Side-chain edits in a minibinder against small, acid-soluble spore protein I

The target was small, acid-soluble spore protein I from Bacilli.

Target sequence: MDFQIRQAITANVTGSDAAEFQDIVNDAIARGEEHLLPGLGVFLEKWWNGASESERSEFSQKLAKQFVS

Starting binder sequence: SRRARLLAMREDFRIKLVRSQATYQEVKEAHERAVAAKGIMDEGDRQELIYLLDFLMLIYKWKIEYALKMLKEIEEALN

The two are predicted to dock like this:
Amino acid sequence: MDFQIRQAITANVTGSDAAEFQDIVNDAIARGEEHLLPGLGVFLEKWWNGASESERSEFSQKLAKQFVS
Amino acid sequence: SRRARLLAMREDFRIKLVRSQATYQEVKEAHERAVAAKGIMDEGDRQELIYLLDFLMLIYKWKIEYALKMLKEIEEALN
């Protein structure tokens, strides 16, 4: 059975304030549970699809810096 | 007026708080039913549902906390 994770999470965060998203993300990361990663993935996907080309480029450059050896 | 806007905001967040608390309880109860459904539904589907409901409980935990913070700040601004 395929759960509609995108739809369920989107419905439950529509209208949430920026501070709420930051707290959700920080808490999900602090818990360290791999099964919370798909929910964070929905947030990233939604942001990415709405982002401008320059916003995507800036984010990608910052992300690459986090994965340096 | 500033006071009228603050009073409207307070009412708005009081409603959001009650609704978020109610939804948190609904999600928690759905989580409990999913846990109890061992042996009844497909185990892979059950685990995916439990993990989705865990994330929704995280969402509503912070919706509640945000509403409480805003209500506190509004009360301080009204005084």
């Amino acid at each position: 059975m395929d759960f509609q994770i995108r739809q369920a999470i989107t419905a439950n965060v529509t209208g949430s304030d920026a501070a709420e998203f930051q707290d959700i993300v920080n808490d999900a990361i602090a818990r360290g549970e791999e099964h919370l990663l798909p929910g964070l993935g929905v947030f990233l996907e939604k942001w990415w699809n709405g982002a401008s080309e320059s916003e995507r480029s800036e984010f990608s450059q910052k992300l690459a810096k986090q994965f340096v050896s | 007026s500033r006071r009228a806007r603050l009073l409207a905001m307070r009412e708005d967040f009081r409603i959001k708080l009650v609704r978020s608390q109610a939804t948190y309880q609904e999600v928690k109860e759905a989580h409990e039913r999913a846990v109890a459904a061992k042996g009844i539904m497909d185990e892979g589907d059950r685990q995916e549902l439990i993990y989705l409901l865990d994330f929704l409980m995280l969402i509503y935990k912070w919706k509640i906390e945000y509403a409480l913070k805003m209500l506190k700040e509004i009360e301080e601004a009204l005084n």

The structures and binding effects described here, however plausible, were computed and not measured.

The first design put asparagine in place of Tyr51, on the binder's second helix. After this edit, the binder likely bound more tightly. Tyrosine had rested against target His35, and asparagine did the same, while binder Asp45 lost contact with target Phe3. A small polar side chain apparently sufficed beside the histidine, though the contacts did not explain the gain. This design became the parent, the best so far and the basis for further edits.

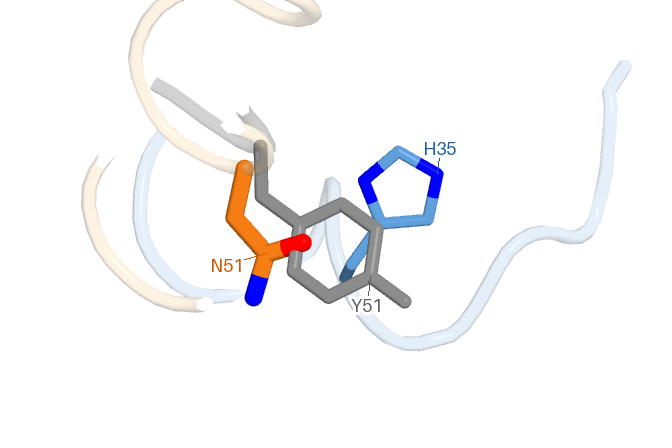
Asparagine in place of binder Tyr51 beside target His35, with the old side chain in gray, the new one in orange and the target in blue. Each close-up shows one of several predicted models, with close polar atoms joined by dashes; the text goes by what most predictions agree on, which may be fewer bonds.

Next came glutamine in place of Tyr60, also on the second helix. As I read the prediction, this was a non-event for binding. Glutamine's amide preserved the hydrogen bond to target Asn12 but not the ring's packing against it. Binder Leu52 and Leu56 picked up nonpolar contacts, while binder Lys63 lost its hydrogen bond to target Ser16. These changes may have offset one another, and the parent was kept.

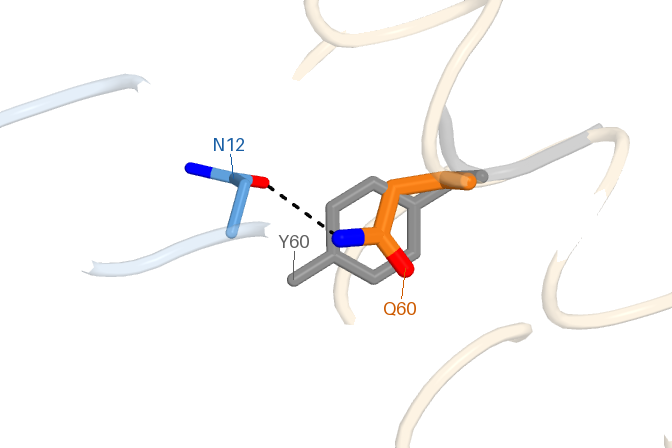
Glutamine in place of binder Tyr60, with target Asn12.

Once valine was introduced in place of Ile59, the predicted interaction persisted essentially unaltered. In the parent, this second-helix isoleucine lay against target Val13, and valine touched both Val13 and Ile24 of the target. Valine is one carbon smaller but shares isoleucine's branching next to the backbone, which may have let it fit the same nonpolar patch. The edit was not carried forward.

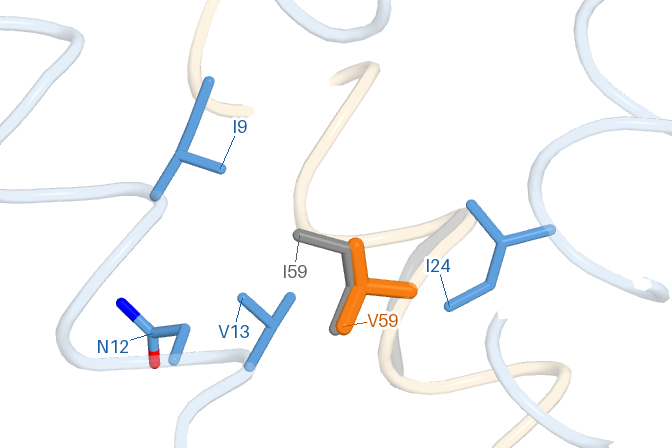
Valine in place of binder Ile59, with target Ile9, Asn12, Val13 and Ile24.

The fourth design combined lysine in place of Arg14 with histidine in place of Tyr60. Its predicted affinity came out flat. Position 14, on the binder's first helix, had no lasting contact with the target as either residue. Histidine, a ring with polar atoms, both hydrogen bonded to target Asn12 and lay against it, so it plausibly did the same job as tyrosine. Neither edit was kept.

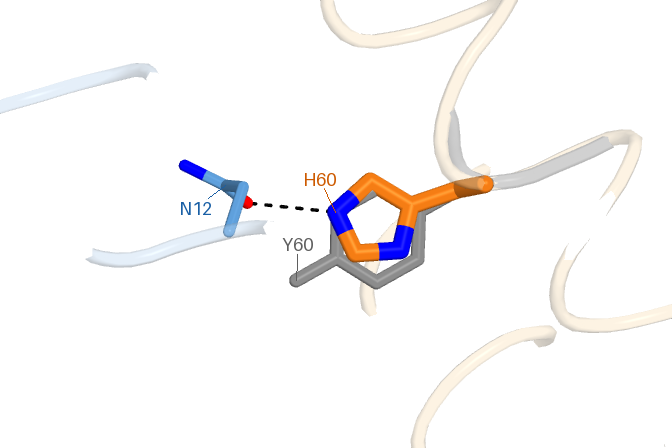
Histidine in place of binder Tyr60, with target Asn12.

The variant with arginine in place of both Lys16 and Lys69 was predicted to bind more strongly. Neither lysine had engaged the target consistently. Now Arg16, on the binder's first helix, formed salt bridges with target Asp17 and Glu20, and Arg69, on the second, formed one with target Asp23. Elsewhere, binder Leu52 reached target Ile5, and binder Asp45 lost its hydrogen bond to the backbone of target Met1.

Arginine carries the same charge as lysine, but it reaches farther and its flat guanidinium group pairs well with carboxylates. That probably suited this acidic stretch of the target, although neither edit could be credited alone. Both were carried into the new parent, alongside Asn51.

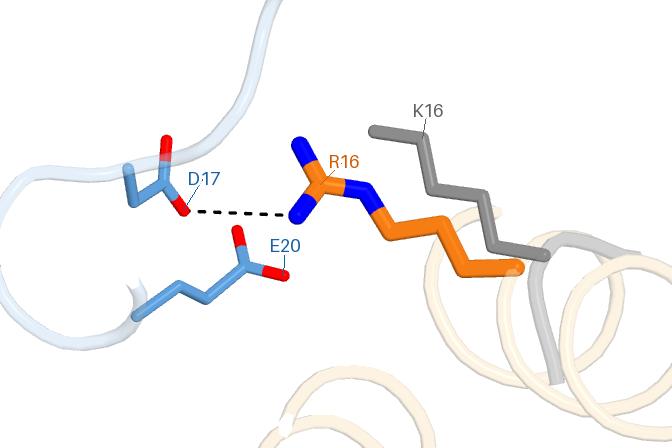
Arginine in place of binder Lys16, with target Asp17 and Glu20.

With leucine in place of Ile59, predicted binding weakened sharply. Leucine still touched target Val13 and Ile24, as isoleucine did in this parent. Binder Leu52 lost target Ile5 and binder Leu58 gained target Arg31, but these shifts hardly explained so large a drop. Leucine branches one carbon farther from the backbone than isoleucine or valine, so the site may have been sensitive to shape as well as hydrophobicity. The parent kept Ile59.

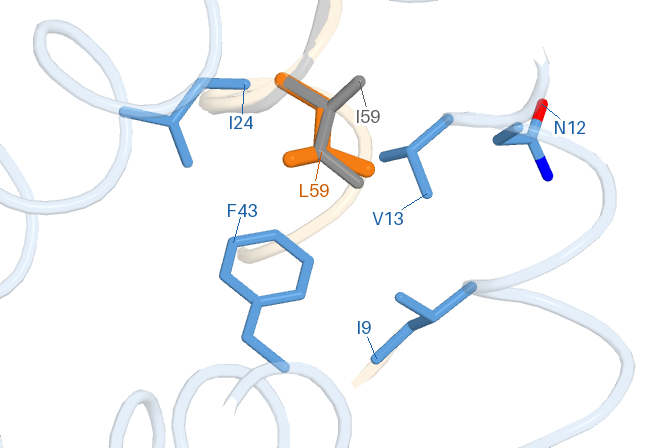
Leucine in place of binder Ile59, with target Ile9, Asn12, Val13, Ile24 and Phe43.

After tyrosine was put in place of Phe13 and leucine in place of Tyr60, the binder likely bound far more loosely. Phe13, on the binder's first helix, had only grazed target Asp17, and tyrosine there found no regular partner. Leucine's side chain cannot hydrogen bond, and it scarcely reached target Asn12. Binder Arg16 also lost its salt bridges, and binder Lys63 its hydrogen bond to target Ser16. Losing these polar contacts was a plausible cause, but the blame could not be divided between the edits. Both were dropped.

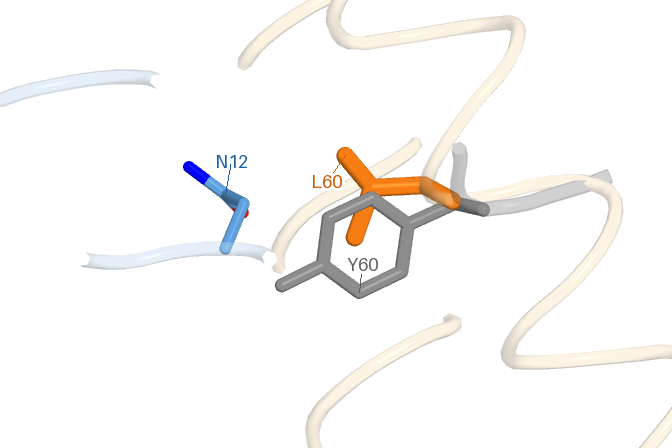
Leucine in place of binder Tyr60, with target Asn12.

The eighth design had proline in place of Ile59. To my eye, the prediction showed a heavy loss for binding. Isoleucine had sat against target Val13 and Ile24, whereas the proline variant could not be placed reliably on the target, leaving no new contacts to read. Proline lacks the backbone amide hydrogen that a helix uses, so it may have distorted the binder's main contact helix. The parent stood.

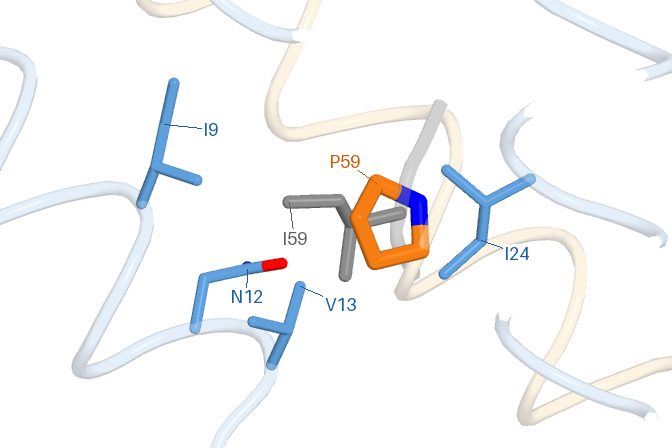
Proline in place of binder Ile59, with target Ile9, Asn12, Val13 and Ile24.

Once valine went in place of Leu52 and tyrosine in place of Leu58, the modelled interaction weakened greatly. Both leucines lay on the second helix, Leu52 against target Ile5, Ala8 and Ile9, and Leu58 against target Ile24, Asp27 and Ala28. No trustworthy arrangement of the new complex emerged. Valine might have been too short for its patch, or tyrosine too bulky for its own, and this design could not separate the possibilities. Neither edit was retained.

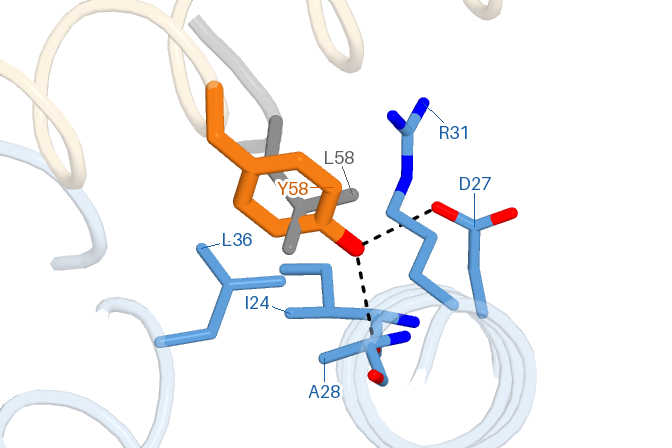
Tyrosine in place of binder Leu58, with target Ile24, Asp27, Ala28, Arg31 and Leu36.

For glutamine in place of Leu58, the affinity prediction was down by a wide margin. The binder's position on the target became uncertain, so any explanation rested on the parent's contacts. Glutamine is roughly leucine's size, but its amide would probably have given up water without finding good partners on the nonpolar side chains of target Ile24 and Ala28. The parent was unchanged.

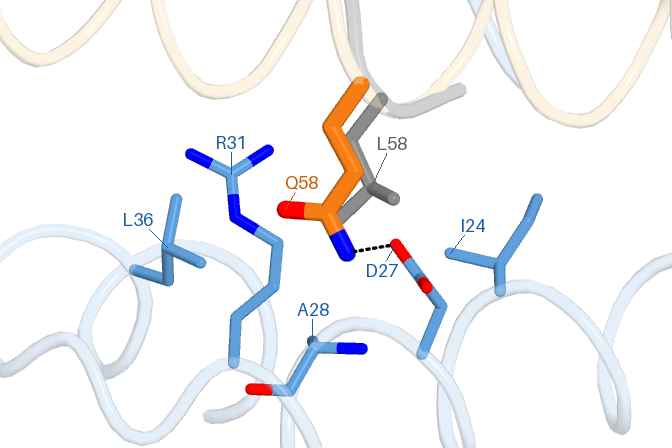
Glutamine in place of binder Leu58, with target Ile24, Asp27, Ala28, Arg31 and Leu36.

The variant with glutamate in place of Leu58 was expected to bind much less strongly. It too gave no dependable bound structure. In leucine's spot, a carboxylate would have faced nonpolar surface and the like charge of target Asp27. Since neutral glutamine also fared badly, repulsion was unlikely to be the whole story, and lost hydrophobic packing seemed the common factor. The edit was discarded.

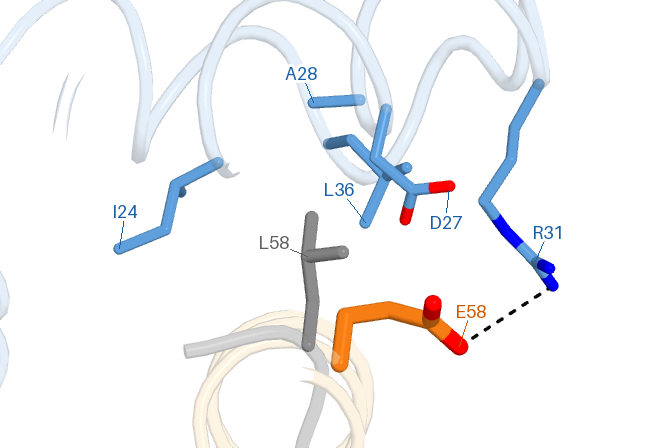
Glutamate in place of binder Leu58, with target Ile24, Asp27, Ala28, Arg31 and Leu36.

With tyrosine in place of Lys63, computed binding fell steeply. From the second helix, lysine had donated hydrogen bonds to the backbone of target Asn12 and to Ser16 in a target loop. The tyrosine variant settled into no convincing position. A rigid, uncharged ring was presumably a poor substitute for a flexible chain that could deliver a positive tip to this polar site. Lys63 stayed.

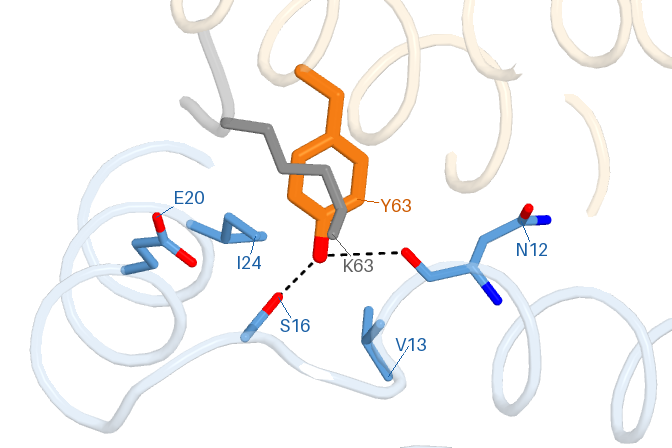
Tyrosine in place of binder Lys63, with target Asn12, Val13, Ser16, Glu20 and Ile24.

After tyrosine was put in place of Asp45, the binder likely bound as before. In the parent, this aspartate near the start of the second helix only brushed target Met1, whereas the larger ring lay against target Met1 and Phe3. Those residues belong to a loop at the end of the chain, which may have been too mobile for extra packing to count. The edit was not adopted.

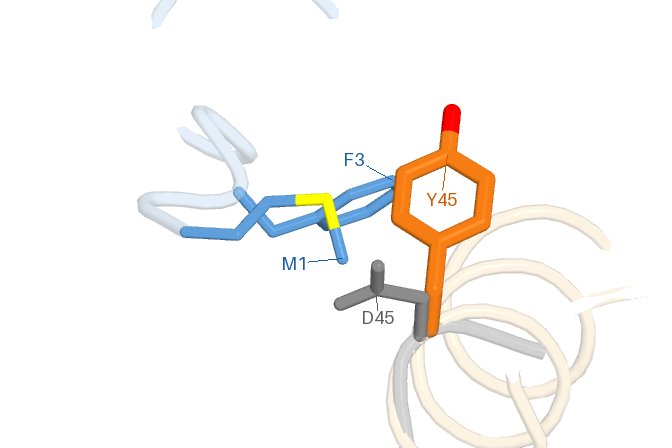
Tyrosine in place of binder Asp45, with target Met1 and Phe3.

The next design carried phenylalanine in place of Leu58. As I saw it, this was a large predicted loss for binding. Leucine's packing against target Ile24, Asp27 and Ala28 gave way to a complex too uncertain to interpret. Phenylalanine is hydrophobic too, so that property alone was evidently insufficient. Taken with the glutamine, glutamate and tyrosine designs, the result suggested that the site needed both leucine's nonpolar character and something close to its shape. The parent remained.

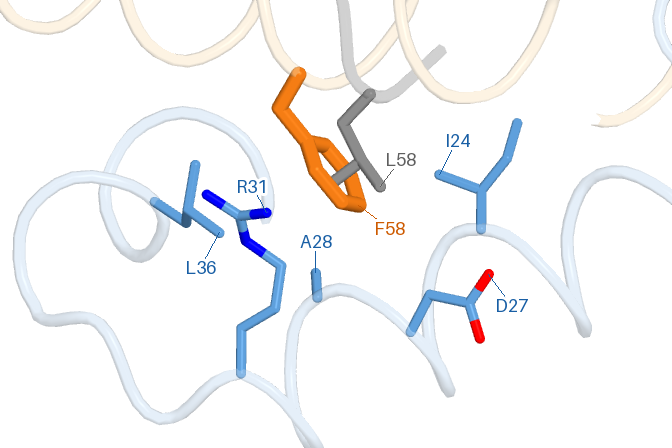
Phenylalanine in place of binder Leu58, with target Ile24, Asp27, Ala28, Arg31 and Leu36.

Once asparagine was introduced in place of Trp62 and arginine in place of Lys63, the predicted interaction stayed about as strong. Although much smaller than tryptophan, asparagine on the second helix still touched target Asp23, Ile24 and Asp27, and kept the hydrogen bond to Asp27. Arginine preserved lysine's hydrogen bonds, adding another to the backbone of target Thr14 and a salt bridge with target Glu20. Binder Asp54 paired with target Arg31 but also approached the like charge of target Glu33. Either both edits were harmless or their effects cancelled, and neither was kept.

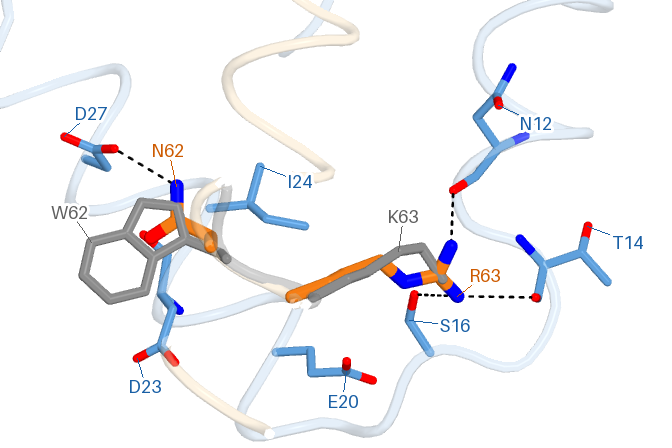
Asparagine in place of binder Trp62 and arginine in place of binder Lys63, with target Asn12, Thr14, Ser16, Glu20, Asp23, Ile24 and Asp27.

For glycine in place of Ile59, predicted affinity was far down. With no side chain, the position lost its packing on target Val13 and only skimmed target Asn12 and Ile24. Binder Arg16 lost its salt bridges and binder Tyr60 its hydrogen bond to target Asn12, and new contacts from binder Leu56 and Lys63 did not compensate. Glycine probably left a gap in the nonpolar patch and may also have loosened the helix. The edit was set aside.

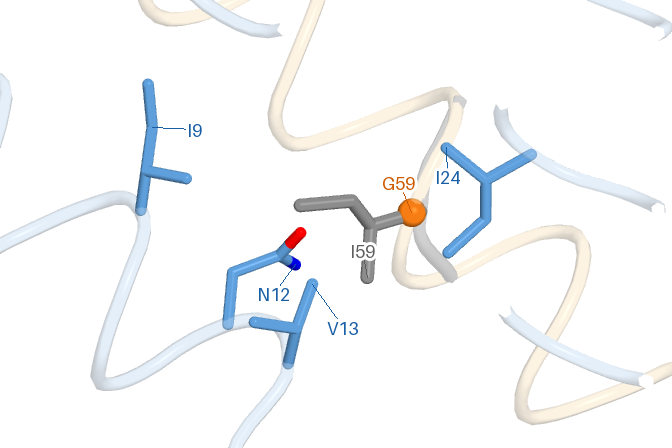
Glycine in place of binder Ile59, with target Ile9, Asn12, Val13 and Ile24.

The variant with alanine in place of Val18 and arginine in place of Lys63 was predicted to bind about as strongly as the parent. Position 18, on the first helix, made no persistent target contact before or after. Arginine kept the hydrogen bond to the backbone of target Asn12 and exchanged the one to target Ser16 for a salt bridge with target Glu20. Again, a long, positive side chain seemed acceptable where tyrosine had not been. Neither edit went forward.

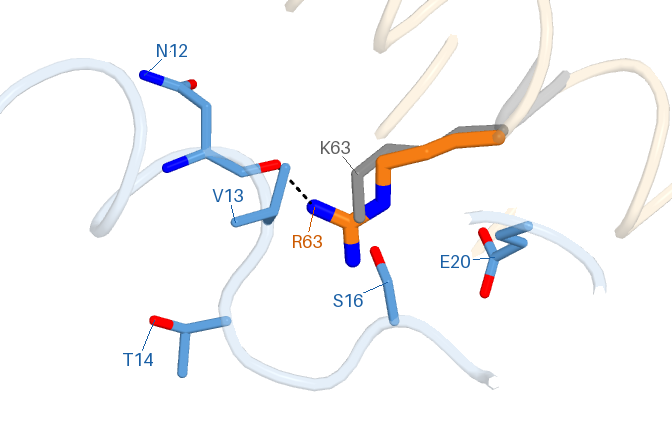
Arginine in place of binder Lys63, with target Asn12, Val13, Thr14, Ser16 and Glu20.

With arginine in place of Tyr60, predicted binding improved. Like tyrosine, arginine lay against target Asn12 and hydrogen bonded to it. Nearby, binder Leu56 gained contact with target Ala8, binder Leu58 with target Arg31, and binder Ile59 with target Asn12, while binder Lys63 lost its bond to the target backbone. The flexible side chain may have let the helix settle more snugly, or its charge may have suited the acidic target. Because histidine had made the same direct contacts without a gain, those contacts alone did not explain the result. This design became the parent.

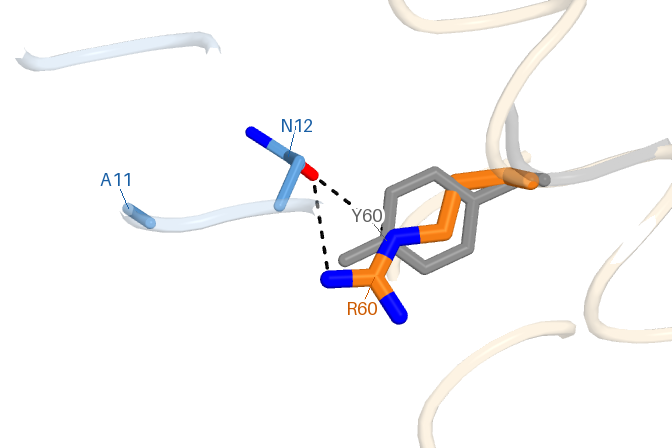
Arginine in place of binder Tyr60, with target Ala11 and Asn12.

After aspartate was put in place of Asn51, the binder likely bound much as it had. The two side chains are nearly the same shape, and each rested against target His35. The added negative charge brought no salt bridge, consistent with a site that accepted either small polar residue. The parent kept Asn51.

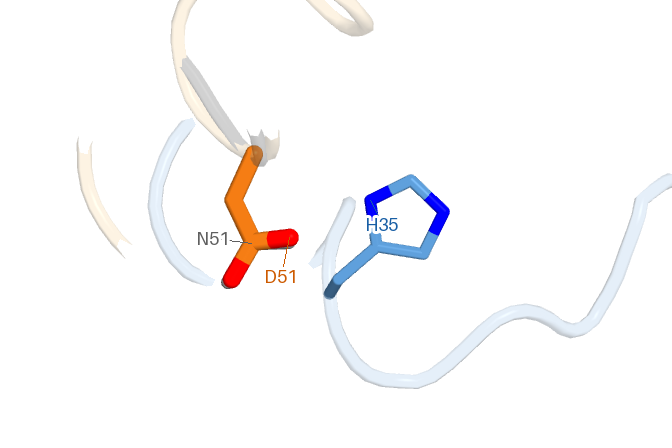
Aspartate in place of binder Asn51, with target His35.

The best design overall carried asparagine in place of Tyr51 and arginine in place of Lys16, Tyr60 and Lys69. It was predicted to bind far better than the starting binder, and its interface was modelled with confidence.

Final binder sequence: SRRARLLAMREDFRIRLVRSQATYQEVKEAHERAVAAKGIMDEGDRQELINLLDFLMLIRKWKIEYALRMLKEIEEALN

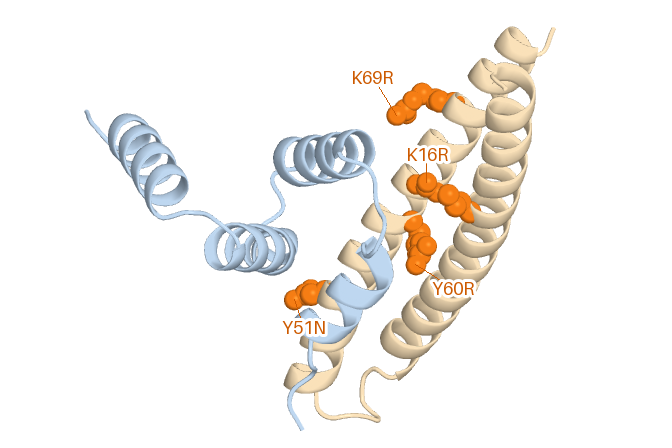
The whole final complex, with the target in pale blue, the binder in pale orange and the side chains that differ from the start as orange spheres.

The predictions favored a binder whose second helix laid a closely fitted nonpolar face against the target's helices. Binder position 58 needed leucine among the residues tried, facing target Ile24 and Ala28, and position 59 needed isoleucine or valine against target Val13 and Ile24. Binder Leu52, Phe55 and Leu56 extended that face around target Ile9, and binder Trp62 and Tyr66 added packing and hydrogen bonds, though none of these was edited alone.

Around this core, the predictions favored long, positive side chains: arginines at binder positions 16 and 69, tested as a pair, for target Asp17, Glu20 and Asp23, and lysine or arginine at position 63. Position 60 suited a hydrogen-bonding partner for target Asn12, with arginine the best tried, and position 51 suited a small polar residue beside target His35. Added bulk at position 45 earned nothing. The predictions argued against polar, charged or aromatic residues at 58, against leucine, glycine or proline at 59, and against tyrosine at 63. Less certainly, because each came with another edit, they also cautioned against valine at 52, tyrosine at 13 and leucine at 60.